Q: The target is an SRPBCC domain-containing protein from Chloroflexota, and the binder is a 63-residue minibinder.

Target: MYIAQRISHSHTLEFTAFIEQVFPLFTPVKEKLWLAQWQFIPIYHTTASLEESGAVFKTQHGDQPEEFWVMAGYDLQEHRVQYVRFLPDLLLTTIDIQCLAKGDKTRVSVTYTRTGLSEVGNTKLTAFTTEAYREQMAFWQHAIEHYLATGAALVGAH

Starting design: DEEEAKKLGKVIASMFKSYAESLESGNPMTEDELKAEIREFMEAEGIEVDEDEVDFVYSFVFM

This is the structural model for those sequences.
Amino acid sequence: MYIAQRISHSHTLEFTAFIEQVFPLFTPVKEKLWLAQWQFIPIYHTTASLEESGAVFKTQHGDQPEEFWVMAGYDLQEHRVQYVRFLPDLLLTTIDIQCLAKGDKTRVSVTYTRTGLSEVGNTKLTAFTTEAYREQMAFWQHAIEHYLATGAALVGAH
Amino acid sequence: DEEEAKKLGKVIASMFKSYAESLESGNPMTEDELKAEIREFMEAEGIEVDEDEVDFVYSFVFM
């Protein structure tokens, strides 16, 4: 008998940049600006930016099943974006990103919650360790700082 | 196997650390280079290299 398991991790990043430069970096079109490996295929959207609640897209790696994403929430006023990504029969992942302006800095709360959709999915959750998440978030900190320091144009001004 | 999955967690952590170092050097790794690193980290943990598991680890880059 299968009983779903769930693991959640949260982390706060901080950047010396205005929130208007930082928040858009967590949307599918602009993620490419700081994450060179990022690729996605749009499925449904009404804007070219996909900065909209209900946007649907997919990702795929090698022979792995396609992973489907929905932008479950997009709130420009609160600087919050929420995703659900779905890997059939394995994992459902929610990603909640909330930015907050703090003087000349922006704090970014990033929460990943993964739910196993099968016994195999539950086993794969064991790889979602605190250490792996910490290193992922340290990578995000480095990659975004690198883009902010070396980029030619403001991401939010596009 | 839960023990193997824990070792994959270490591989994921090592992957992110290695990728961050490549960005800091100004020469970000390609997908093929990053997957080659993942295979090396799996071998270092004593995990049999399975390309499906390599792809699973690599998928953590996409966030």

How does the binder sit?

A: Binder helix 1 lays A13, F16, Y19 and L23 along the target helix that spans E131 to A143. On binder helix 3, E53 forms a salt bridge with target K124, and F56 rests against that lysine. In the binder's tail, F62 meets target Q37, W38 and H61, while M63 meets target W140. These structures and every effect on binding described here are computed, not measured.

Q: What does the first trial, E31R in helix 2, do?

A: It ranks far worse than the start. Either side chain only grazes target Q37, but binder F62 loses target W38 and H61, so the charge reversal may act indirectly.

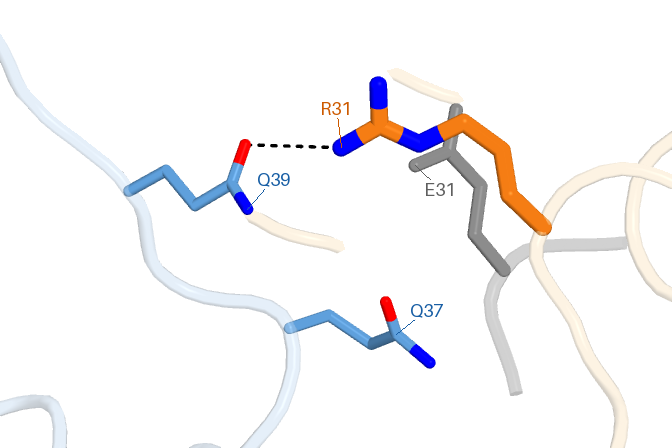
Binder swap E31R near target Q37 and Q39, with the old side chain gray, the new one orange and target residues blue. These views use one predicted model apiece and draw its polar contacts as dashes; a bond that most other predictions lack is treated as absent in the text.

Q: And K10R, in helix 1?

A: Predicted affinity decreases. Arginine keeps the charge but gives up lysine's faint contact with target E131. The binder's tail also loses target W38, H61 and W140, which may matter more.

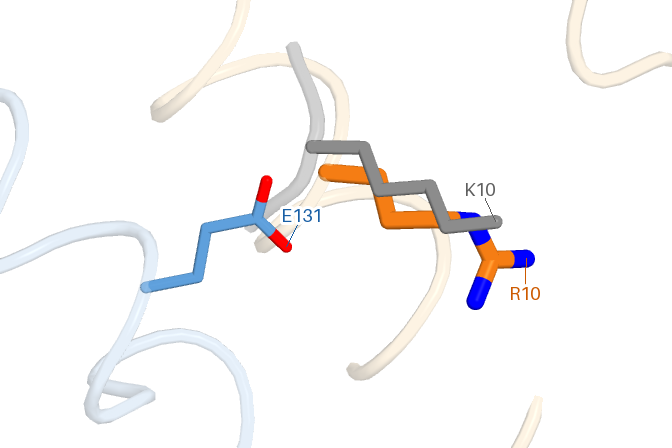
K10R beside target E131.

Q: How does K17L, on the same helix, fare?

A: It is predicted to weaken binding greatly. Lysine brushes target E135, whereas leucine cannot be placed reliably. Losing a positive charge near that acid is a possible cause.

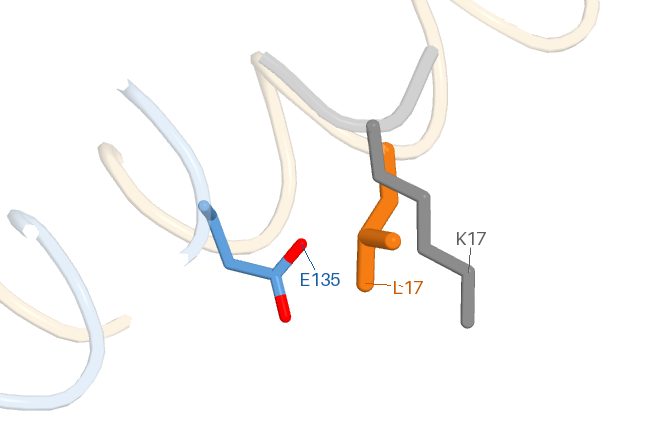
K17L beside target E135.

Q: What about A5P+E53D, in helices 1 and 3?

A: The pair ranks worse. P5 adds target T123 to alanine's contact with T126, and D53 keeps the salt bridge, but contacts with target A143 and W140 disappear. Proline can strain a helix and aspartate has less reach, so either could be responsible.

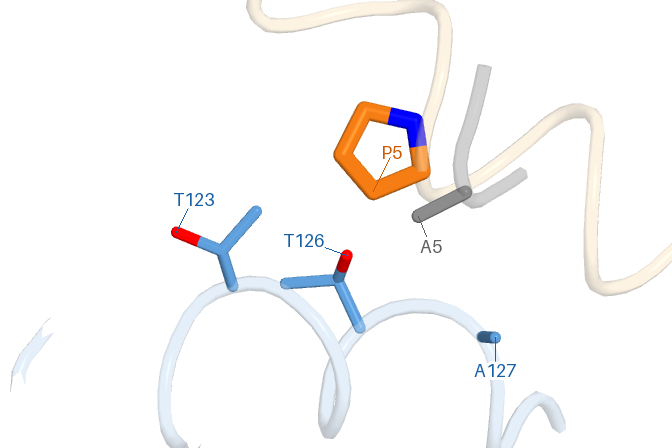
A5P with target T123, T126 and A127.

Q: And F16W+L23I, both in helix 1?

A: Predicted affinity decreases sharply. W16 touches target E135, Q136 and F139 just as phenylalanine does, while position 23 trades target A143 for L154. The larger ring or isoleucine's branching near the backbone may fit poorly, but their effects are not separated.

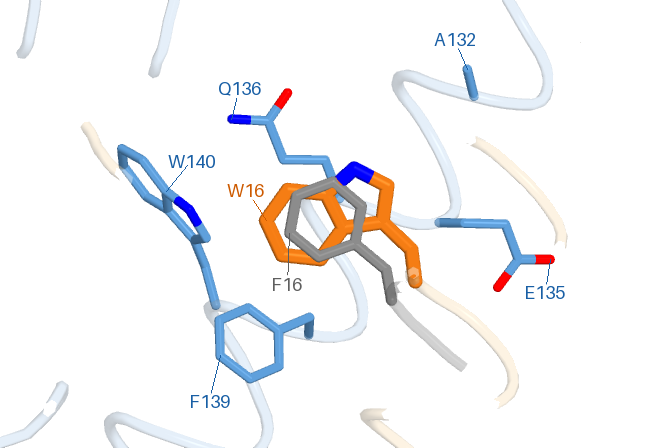
F16W among target E135, Q136 and F139.

Q: What does F16M do alone?

A: It is predicted to diminish binding. Methionine keeps the same neighbors, though elsewhere the binder loses target A143 and R114. Phenylalanine's rigid ring may sit against target F139 better than a flexible chain does.

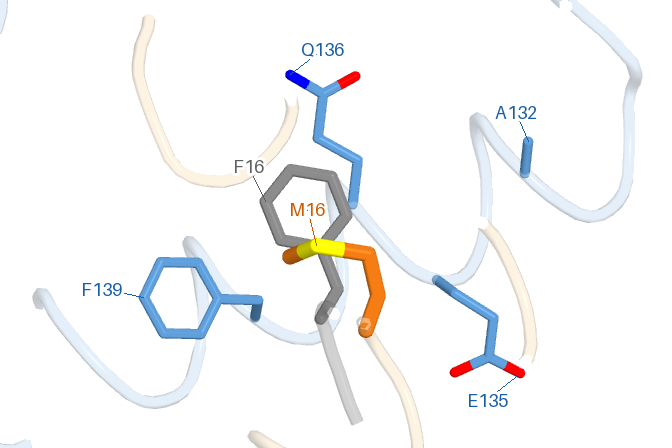
F16M among target E135, Q136 and F139.

Q: What happens with T30N, in the loop after helix 1?

A: It ranks far worse. A marginal contact with target Q37 fades, and the binder's tail loses target W38 and W140. Threonine often caps the start of a helix, so its role may be to steady binder helix 2.

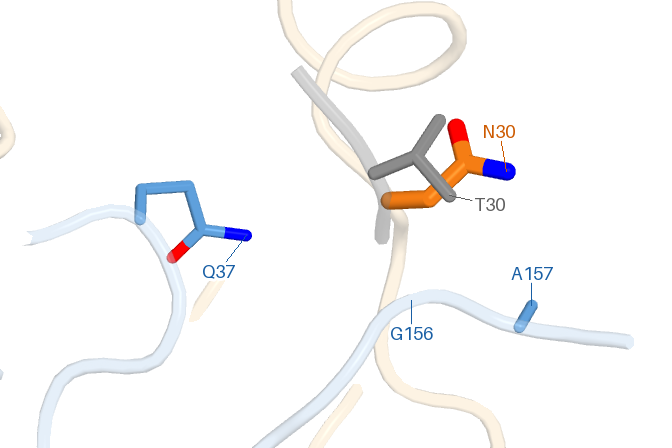
T30N near target Q37 and G156.

Q: And M29S, next door?

A: This swap is predicted to weaken binding. The backbone hydrogen bond to target Q37 gives way to glancing contacts with Q37 and G156, and binder F62 loses target W38 and H61. A small polar side chain may support the loop less well.

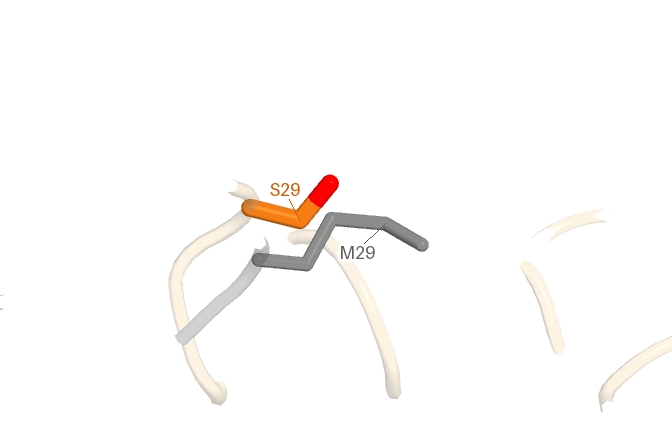
M29S, with no target residue close enough to draw.

Q: How about M29L?

A: It ranks better and becomes the running best. Leucine also lacks the hydrogen bond here and only skims target Q37, so contacts do not explain the gain. The contrast with serine suggests that hydrophobic bulk helps shape the loop.

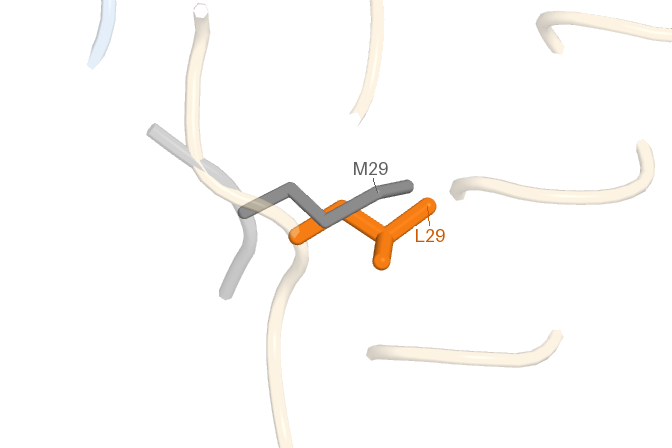
M29L, with no target residue within drawing range.

Q: With L29 in place, what does M63I do at the binder's tip?

A: Predicted affinity decreases steeply. In the running best, M63 nestles among target E31, W69, Y83 and W140, and its backbone hydrogen-bonds to target E31 and R85. Isoleucine picks up target W34 and I95 but loses Y83 and the bond to E31. This aromatic pocket seems to prefer a long, unbranched side chain.

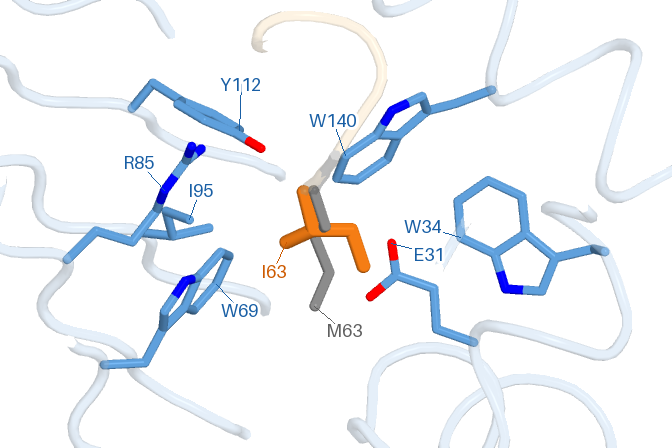
M63I among target E31, W34, W69, R85 and W140.

Q: What about L23N+P28V, in helix 1 and the following loop?

A: Together they are predicted to strengthen binding, and both join L29 in the running best. Position 23 moves from target F139 and A143 to L154. V28 lies against target L154 and V155, where proline has no lasting contact. Engaging that target loop may help, though this trial cannot credit either swap alone.

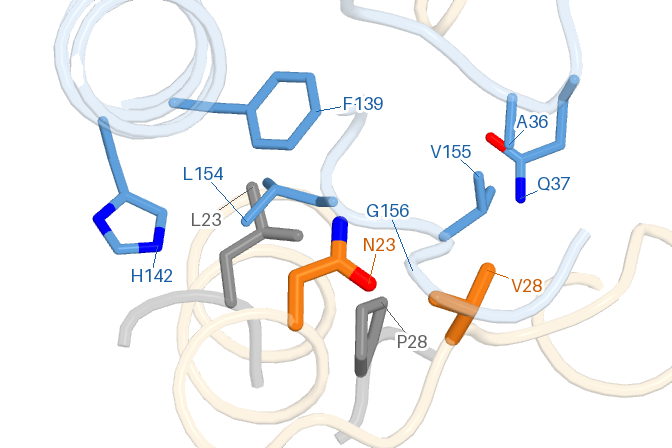
L23N+P28V near target F139, L154 and V155.

Q: How does M63I fare on this background?

A: It again ranks far worse. Isoleucine adds target W34 but lacks methionine's contacts with target F26, W69 and Y83 and its backbone bonds to E31 and Y112. Hydrophobicity alone appears insufficient in this pocket.

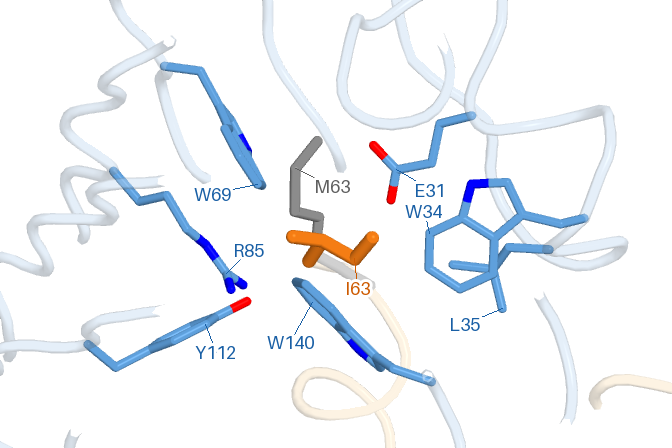
M63I with target E31, R85, Y112 and W140.

Q: And A20L+E53F, in helices 1 and 3?

A: The pair is predicted to diminish binding greatly. L20 presses against target F139 and H142, which alanine hardly reaches. F53 touches target A127 but forfeits the salt bridge to K124, and binder D55 comes close to the like-charged target D63. Crowding, poorer electrostatics or both could explain it.

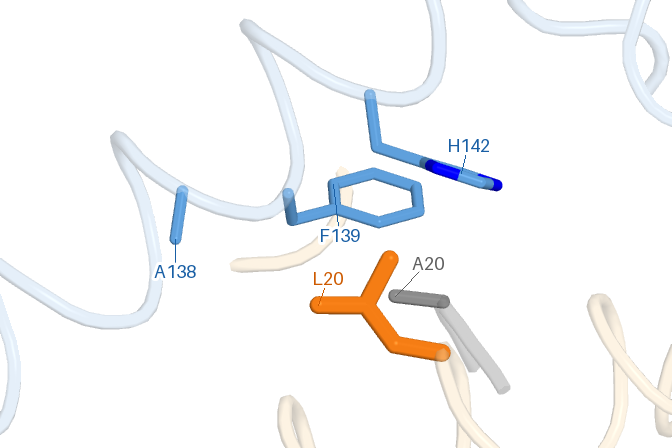
A20L beside target F139 and H142.

Q: What does Y19M, in helix 1, do?

A: It is predicted to boost binding and enters the running best. Methionine stays against target F139 but drops tyrosine's hydrogen bond and packing with target Q37, which binder V61 now touches. A slimmer side chain may let nearby surfaces settle together, outweighing the lost bond.

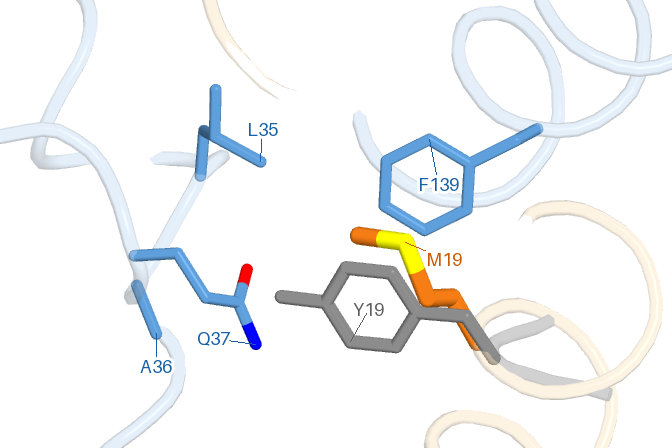
Y19M near target Q37 and F139.

Q: How about F56Y+V61F, both in helix 3?

A: That design ranks far worse. Y56 keeps target L91 and K124 and adds hydrogen bonds to Q64 and the K124 backbone, while position 61 leaves target L35 and Q37 for F139. Binder E53 loses its salt bridge, so added bulk at either site may displace the helix.

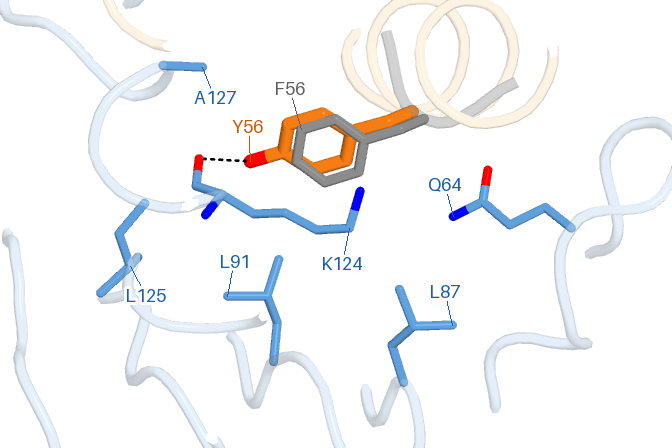
F56Y among target Q64, L91 and K124.

Q: And F60N+F62P, where helix 3 meets the tail?

A: Predicted affinity is about unchanged, so the running best stays. Position 60 exchanges target R114 for F128. P62 retains target W38 and H61 and gains W69, but loses T59 and a backbone bond to R85. Gains and losses may cancel.

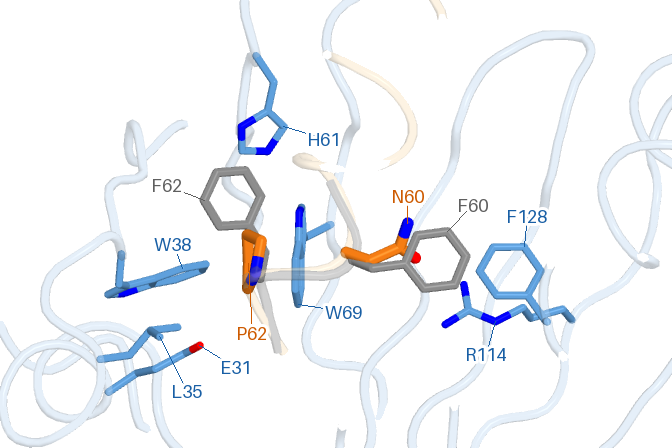
F60N+F62P with target W38, H61, R114 and F128.

Q: What does V28P, restoring the loop's proline, do?

A: It ranks about the same, and valine stays. Proline now reaches target L154, V155 and G156 as valine does, plus A36. This suggests that L23N matters more in the earlier pair, although position 19 also differs now.

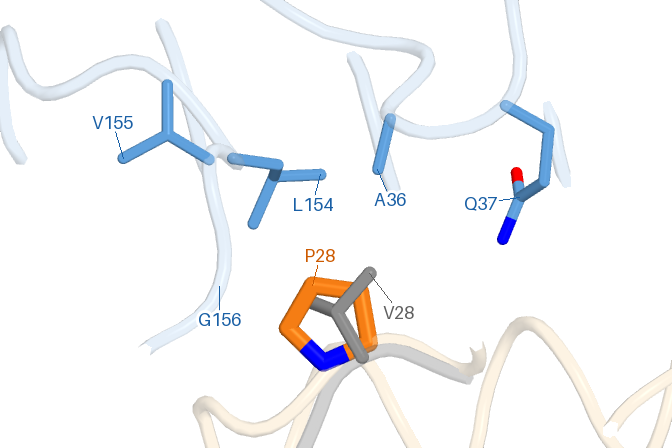
V28P near target A36, L154, V155 and G156.

Q: And E2K, at the start of helix 1?

A: Predicted binding holds roughly level, so the swap is not kept. Lysine rests on target T126, where glutamate only grazes T123 and T126. Charge seems to matter little beside these neutral threonines.

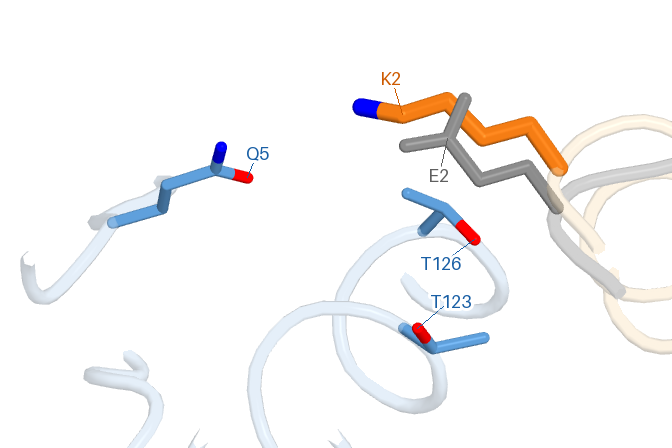
E2K beside target T123 and T126.

Q: Which design is best overall?

A: The one carrying Y19M+L23N+P28V+M29L, which ranks far better than the start and has a confidently predicted interface.

Final design: DEEEAKKLGKVIASMFKSMAESNESGNVLTEDELKAEIREFMEAEGIEVDEDEVDFVYSFVFM

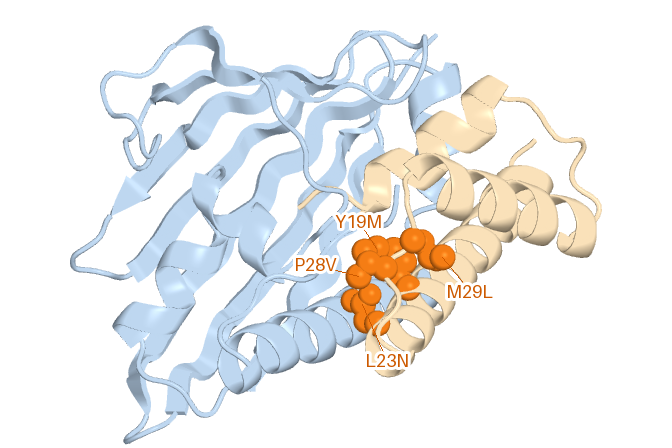
The whole final complex, with the target pale blue, the binder pale orange and side chains that differ from the start as orange spheres.

Q: What does this target want from a binder?

A: The predictions favor phenylalanine at binder position 16 and methionine at 19 against target F139, and an unbranched methionine at 63 in the pocket lined by target F26, Y83 and W140. They also appear to favor complementary charges, with binder K17 near target E135 and binder E53 paired with target K124. Around the binder's loop, they favor leucine at 29, threonine at 30 and probably asparagine at 23, with valine or proline at 28 against target L154 and V155.

Binder position 2 tolerates lysine, and 60 and 62 tolerate a joint change. The predictions argue against isoleucine at 63, leucine at 17, serine at 29 and arginine at 10 or 31. They also disfavor extra bulk at 16, 20, 56 or 61, though that evidence comes only from paired swaps.